# A nanobody against a Streptomyces DUF6233 domain-containing protein

The binder covered a mixed surface on a DUF6233 domain-containing protein from Streptomyces: a stretch of strand, arginine-bearing loops and hydrophobic side chains on helices. The binder was a 126-residue nanobody, numbered here sequentially along its chain. Every structure and effect on binding came from a computer model's assessment of the interface, and none was measured.

Target sequence: MRTRRLPGRPPQPAPGWVVRPAPERRGRTVVHDAACRHAAGGGTELGTQEAMDALMRDGARACTDCDAAAVLVPALELGQGHG

Starting design: QVQLQESGGGLVAAGGSLRLSCAASGNLSSISVIGWYRQAPGKERELVASILSESVIKYADSVKGRFTISRDNAKNTVYLAMASLKPEDTAVYYCAASRYYQVGFSTYTDEDWDYWGQGTQVTVSS

Backbone model:
């Protein structure tokens, strides 16, 4: 039996990731940990699946000065076996 | 800041081996992408290997099976072990570092790298 009770505001954890255009690099975007010092200028807040999807686009990059590369890249490599 | 210094180049006979080192000042024990490039006279620079971590390593097709990239975090040094060398491997070899990891190995351009070494010459005689 399935219950359909999703009223009100769903629980939303704080966004873990931010994507923003790379400074001085046309056509590149960079994914950062939401607390990364290199993301202080703002950007689009993403959940983990959205951040992984962003890294798959051409020119997308993961920051290595925060947790973005260490967390997201291994997860991407593990998930690449499907179509 | 990161400063990079290559060493280990020289003259070697075809079929021989060399190991290049890229010594960094700064914190290479953190997650930073290191790449090895080479540039032969009159040719464009090409990325031949990259390392983010021991489990995230990529190679150009032209060097797969002959070159091995590795890193020693205690020494802040990245190595390129080159075996079965061919005259076509003759080039200046550069290490480069980036704060950012890029999923597509072939999508890197020179502008994607924040720091560059000065290069070390490898000459493979026939």
């Amino acid at each position: 039996m399935r219950t359909r009770r999703l009223p009100g505001r769903p629980p939303q954890p704080a966004p873990g990731w931010v994507v923003r255009p790379a400074p001085e690099r046309r056509g590149r975007t960079v994914v950062h940990d939401a607390a990364c010092r290199h993301a202080a200028g703002g950007g689009t807040e993403l959940g983990t699946q959205e951040a992984m999807d962003a890294l798959m686009r051409d020119g997308a990059r993961a920051c290595t000065d925060c947790d973005a590369a260490a967390v997201l890249v291994p997860a991407l490599e593990l998930g690449q076996g499907h179509g | 800041q990161v400063q990079l210094q290559e060493s280990g180049g020289g003259l070697v006979a075809a079929g021989g081996s060399l190991r290049l080192s890229c010594a960094a000042s700064g914190n290479l024990s953190s997650i930073s992408v290191i790449g090895w490039y080479r540039q032969a006279p009159g040719k464009e620079r090409e990325l031949v290997a990259s390392i983010l971590s021991e489990s995230v390593i990529k190679y150009a097709d032209s060097v797969k099976g002959r070159f091995t990239i590795s890193r020693d975090n205690a020494k802040n040094t990245v190595y390129l072990a080159m075996a079965s060398l061919k005259p076509e491997d003759t080039a200046v070899y550069y290490c480069a570092a980036s704060r950012y990891y890029q999923v597509g190995f072939s999508t890197y351009t020179d502008e994607d790298w924040d720091y560059w070494g000065q290069g070390t010459q490898v000459t493979v005689s026939s």

In the starting model, the binder's CDR3 ran along target residues R61 to T64, with backbone hydrogen bonds from R99 to T64 and from Y101 to A62. Binder R99 also formed a salt bridge with target D65, and binder D112 paired with target R25 and R28. From CDR2, L52 and V56 rested against the target's helical V73. Each step was compared with the working design, the best found up to that point.

## Step 1: Q102Y

Q102Y was predicted to hurt binding badly. In CDR3, the glutamine had lain against target R61 and hydrogen-bonded to it. With tyrosine, the model could not place the binder reliably. A rigid ring may be a poor substitute for a flexible amide beside this arginine. The starting design was kept.

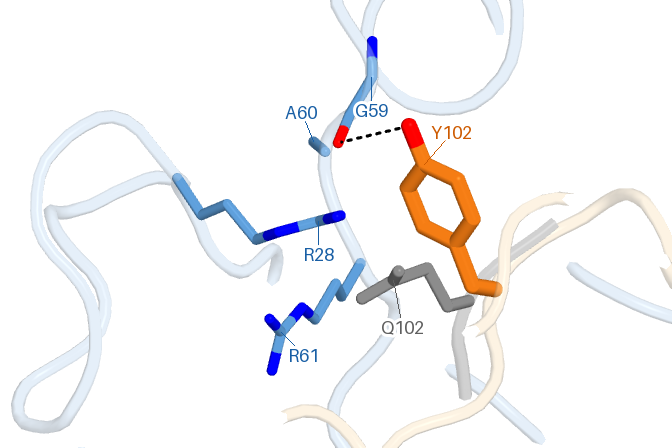
Q102Y is shown with target R28, G59, A60 and R61, with the old side chain in gray, the new one in orange and target residues in blue. Here and below, any dashes link polar atoms that lie close in one sampled model; the text follows the consensus of the predictions, so the two can differ.

## Step 2: Y100R

For Y100R, predicted affinity fell far below that of the working design. This CDR3 tyrosine had covered target V30, R61 and C63, and the arginine variant found no dependable pose. The edit probably removed a useful flat surface while bringing positive charge close to R61. It was dropped.

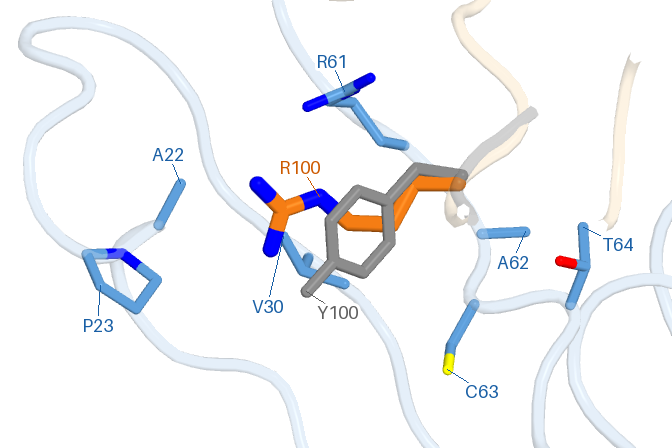
Y100R is laid onto the earlier design's pose, with target A22, P23, V30, R61, A62, C63 and T64.

## Step 3: Q102I

Following Q102I, the modelled complex was much less stable, and its arrangement was uncertain. Isoleucine's side chain cannot make the hydrogen bond that glutamine made with target R61. Since tyrosine had also failed, the position seemed to need the amide's particular shape and polarity. Q102 stayed.

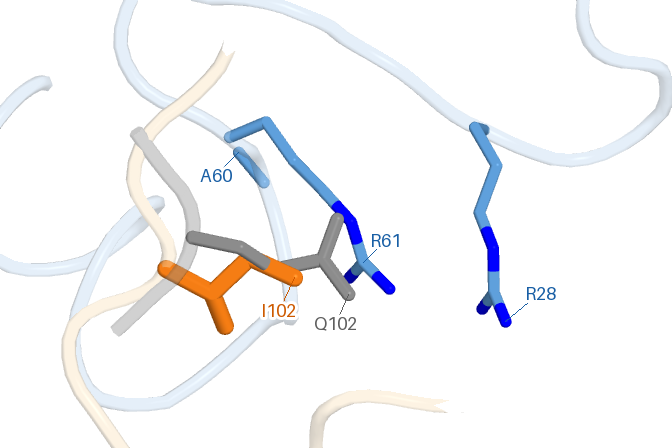
Q102I is shown with target R28, A60 and R61.

## Step 4: V33S

V33S was a large loss for predicted binding. The CDR1 valine had only grazed target T64, yet serine left the binder without a credible placement. So light a contact does not explain the result; the valine may instead support the binder's own loops. The edit was discarded.

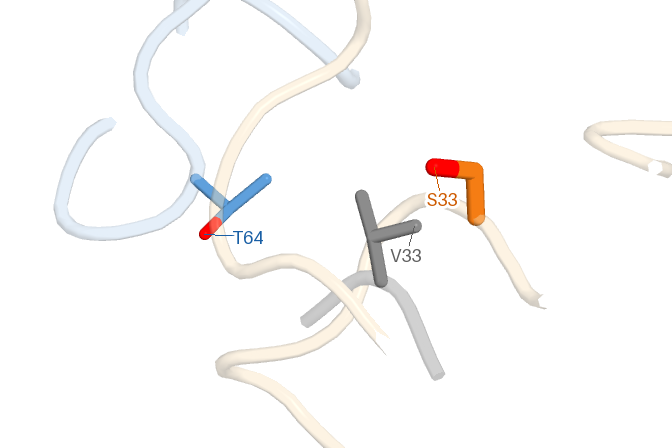
V33S is shown with target T64.

## Step 5: S32W

The next edit, S32W, was predicted to help binding. Serine at this CDR1 position had brushed target T64, and tryptophan brushed both T64 and D65. These faint contacts do not account for the gain, though the large ring might have steadied the neighbouring loops. S32W entered the working design.

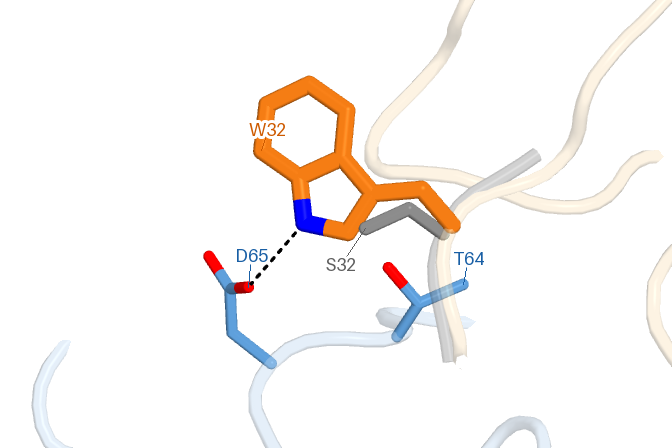
S32W is shown with target T64 and D65.

## Step 6: Q102Y

With W32 in place, Q102Y brought a steep decline in predicted affinity. The glutamine had still been lying against target R61 and hydrogen-bonding to it, and tyrosine again gave no trustworthy pose. The CDR1 change had apparently not eased the demands on this position, and Q102 was retained.

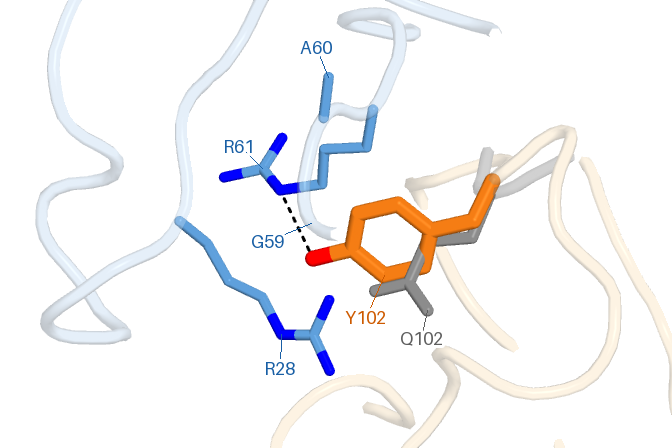
Q102Y is shown with target R28, G59, A60 and R61.

## Step 7: K58N

After K58N, the complex was predicted to be less stable. In the working design, this CDR2 lysine formed a salt bridge with E77 on a target helix. Asparagine, shorter and uncharged, kept no consistent contact with the target. Losing the charge pair was the likely cost, and the lysine stayed.

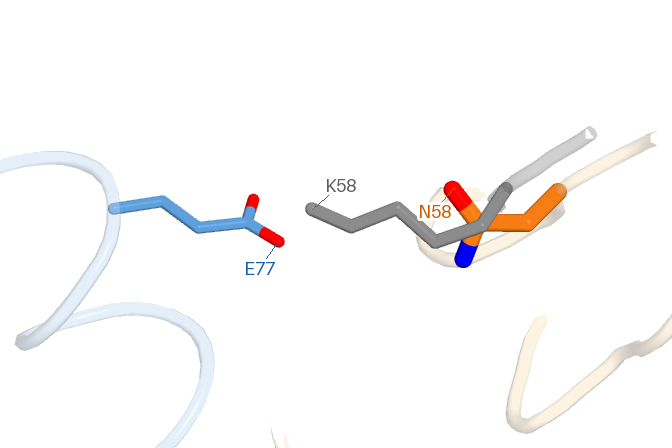
K58N is shown with target E77.

## Step 8: T107P

T107P was a heavy loss for computed binding. In the working design, this CDR3 threonine made only glancing contact with target R28 and D58, but the proline variant could not be positioned with confidence. Proline restricts the backbone and lacks an amide hydrogen, so it may have distorted the loop. It was not adopted.

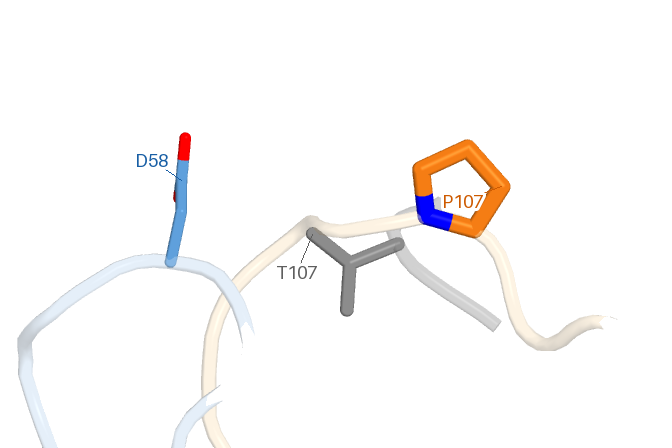
T107P is shown with target D58.

## Step 9: I31V

I31V made no appreciable difference to predicted binding. The CDR1 isoleucine had just reached target T64, while the valine variant made a backbone hydrogen bond to it. Such a bond does not require a particular side chain, and its appearance brought no evident benefit. The working design kept I31.

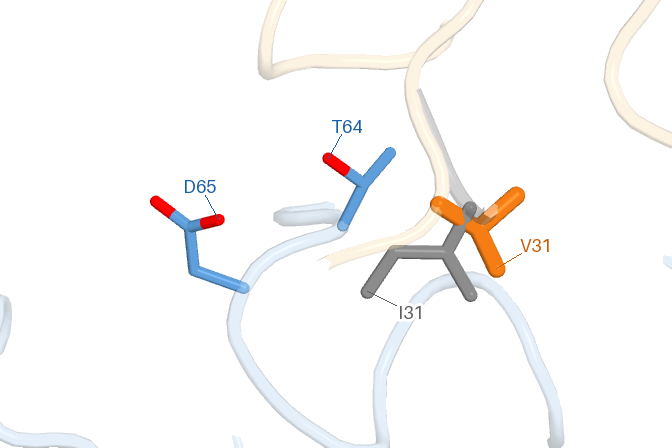
I31V is shown with target T64 and D65.

## Step 10: Y101F

Predicted affinity dropped sharply with Y101F. This CDR3 tyrosine had paired its backbone with target A62, leaned on V73 and, in the working design, hydrogen-bonded to E77. Phenylalanine yielded no reliable pose. Because the edit removed only the hydroxyl, that group and its bond to E77 appeared important. Y101 remained.

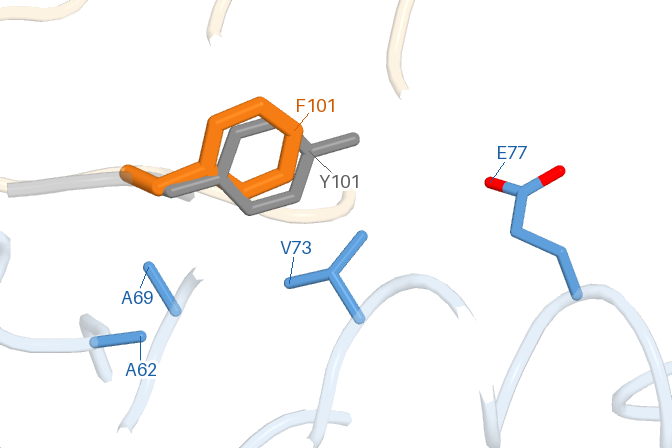
Y101F is shown with target A62, A69, V73 and E77.

## Step 11: Y101V

Following Y101V, the modelled complex was far less stable, with no well-defined pose. Valine could in principle keep the backbone pairing with target A62, but it lacks both the ring that met V73 and the hydroxyl that reached E77. Together with phenylalanine, it suggested that hydrophobicity alone was insufficient here. The edit was set aside.

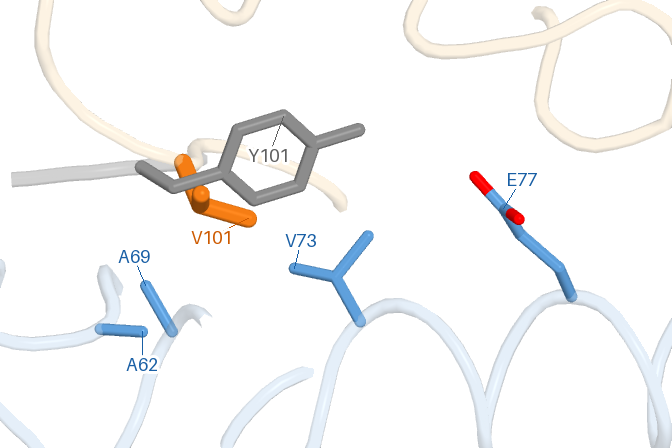
Y101V is shown with target A62, A69, V73 and E77.

## Step 12: D112V

D112V was a major loss for predicted binding. The CDR3 aspartate had formed salt bridges with target R25 and R28, along with a backbone hydrogen bond with R61. The model could not settle on a placement for the valine variant. A nonpolar side chain presumably left this cluster of positive charges without its counter-charge. D112 was kept.

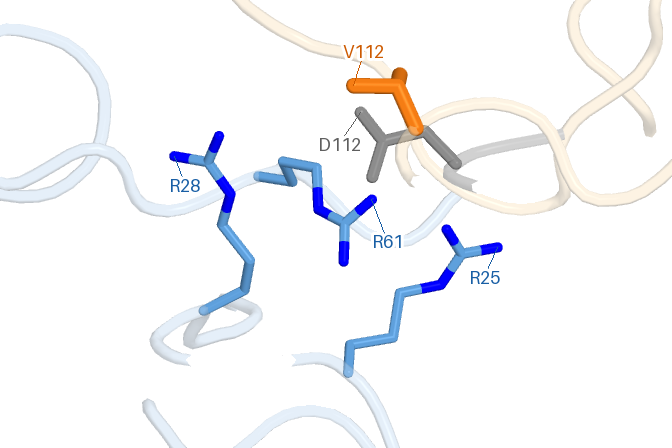
D112V is shown with target R25, R28 and R61.

## Step 13: S98D

Turning to S98D, the model predicted much weaker binding. The CDR3 serine had hydrogen-bonded to target R61, whereas aspartate formed a salt bridge with R25. Binder D114 also paired with R25, while binder D112 gave up R25 and its backbone bond with R61, forming a salt bridge with R61 instead.

Extra negative charge might seem suited to an arginine-rich surface, but here it appeared to disrupt a better arrangement. The serine stayed.

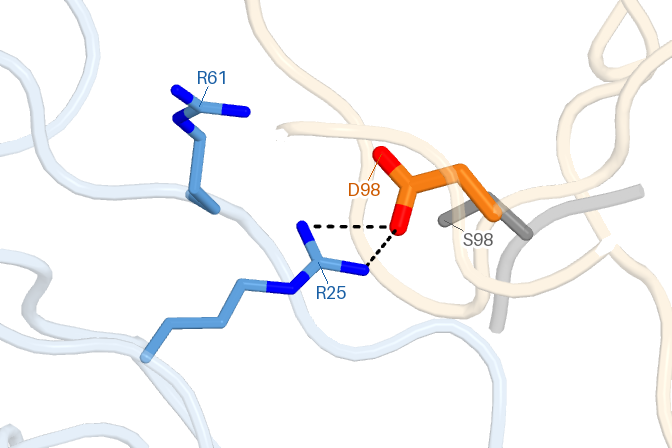
S98D is shown with target R25 and R61.

## Step 14: V56I

With V56I, predicted affinity improved over the working design. The CDR2 valine had sat against target V73, P74 and E77. Isoleucine kept V73 and E77 and exchanged P74 for L78. Its extra carbon probably gave a better hydrophobic fit along the helix while preserving valine's branched shape. V56I joined S32W in the working design.

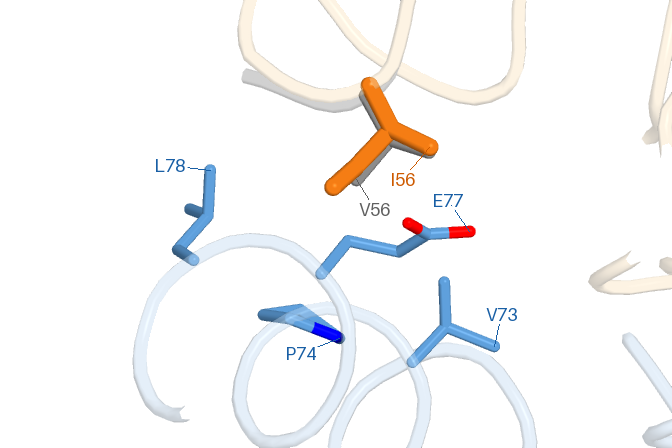
V56I is shown with target V73, P74, E77 and L78.

## Step 15: Q102Y

Following Q102Y, now alongside W32 and I56, the predicted complex was less stable, though the drop was smaller than before. Glutamine had hydrogen-bonded to target R28 and R61; tyrosine lay against G59 and R61 without those bonds.

Nearby, binder S98 lost its hydrogen bond to target R61, Y100 lost contact with C63, and T107 lost a backbone bond to R28. Binder T109 gained a hydrogen bond to R28 and D112 a salt bridge with R61, but binder D114 came close to the like-charged target E24. The ring seemed to fit only by unsettling its neighbours, and the edit was rejected.

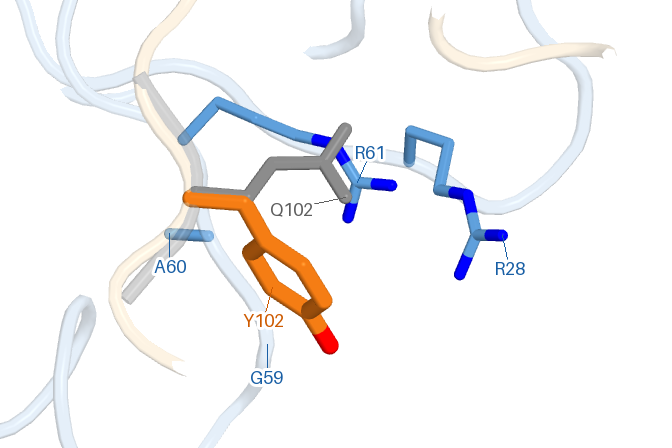
Q102Y is shown with target R28, G59, A60 and R61.

## Step 16: Y101F

Y101F, made with I56 present, was a severe loss for predicted binding. Tyrosine had retained its contacts with target A62, V73 and E77, and phenylalanine once more left the pose unresolved. The isoleucine on the same helix evidently did not compensate for the missing hydroxyl. The working design was unchanged.

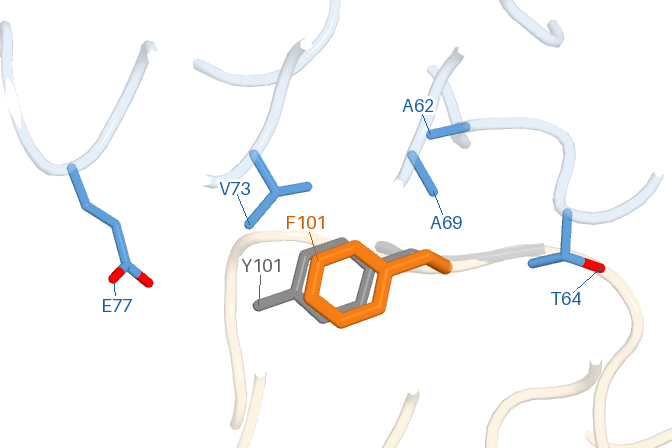
Y101F is shown with target A62, T64, A69, V73 and E77.

## Step 17: K58N

On this working design, K58N was predicted to hurt binding greatly. The salt bridge with target E77 disappeared, and asparagine made no lasting contact. Binder I56 shifted from target L78 to P74. In CDR3, T107 lost its backbone bond to target R28 and T109 its hydrogen bond to R25, while E111 gained a backbone bond to R25.

The lysine may have helped hold I56 against L78, which could explain why the penalty exceeded that in step 7. K58 was retained.

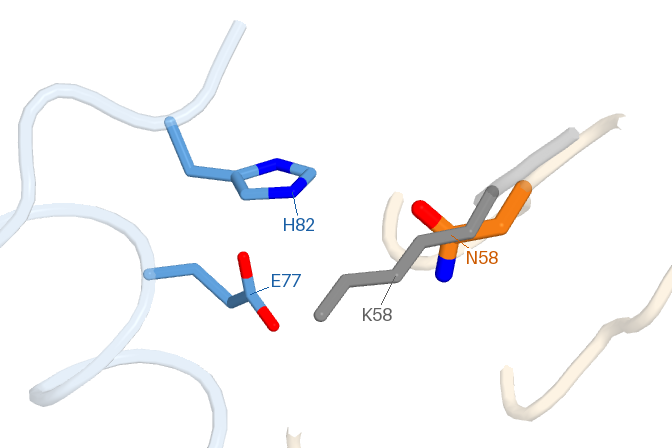
K58N is shown with target E77 and H82.

## Step 18: L52M

L52M left predicted affinity about level with the working design. The CDR2 leucine had rested on target V73, and methionine reached both V73 and A69. Either hydrophobic side chain seemed adequate, and the wider contact brought no clear advantage. L52 was kept.

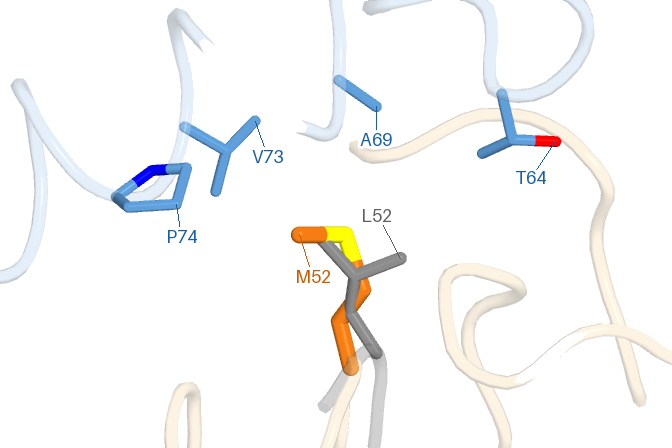
L52M is shown with target T64, A69, V73 and P74.

## The final design

The best design overall carried S32W+V56I. Its predicted binding was far better than that of the starting design, although confidence in the modelled interface was only moderate.

Final sequence: QVQLQESGGGLVAAGGSLRLSCAASGNLSSIWVIGWYRQAPGKERELVASILSESIIKYADSVKGRFTISRDNAKNTVYLAMASLKPEDTAVYYCAASRYYQVGFSTYTDEDWDYWGQGTQVTVSS

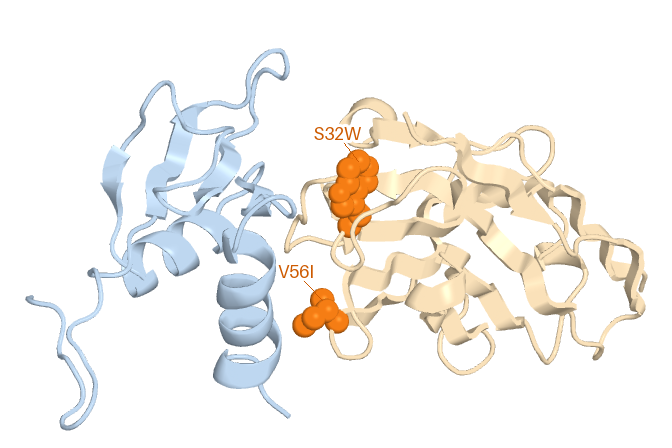
The whole final complex is shown with the target in pale blue, the binder in pale orange and the side chains that differ from the start as orange spheres.

## What this target wants from a binder

The predictions favored keeping CDR3 intact along the target's strand. The backbones of binder R99 and Y101 paired with target T64 and A62, and Y100 supplied an aromatic face over V30, R61 and C63. Position 101 needed tyrosine, probably for the hydroxyl that reached target E77. The binder's R99 salt bridge with target D65 and its V103 contact with L55 and M56 were present in the final model but never tested by an edit.

Around target R25, R28 and R61, the predictions favored a specific polar arrangement: a small neutral serine at binder position 98, glutamine at 102 and an acidic side chain at 112. Along the target's helix from V73 to L78, they favored isoleucine at binder position 56 and a long, positive lysine at 58 to pair with E77. In CDR1, tryptophan was preferred to serine at 32, for reasons the contacts left unclear. Binder position 52 accepted leucine or methionine, and 31 accepted isoleucine or valine.

The edits to avoid, on these predictions, were added charge at 98 or 100, aromatic or hydrophobic replacements for Q102, and removal of the Y101 hydroxyl or of the charges at 58 and 112. Serine at 33 and proline at 107 were also costly, even though the residues they replaced had touched the target only lightly.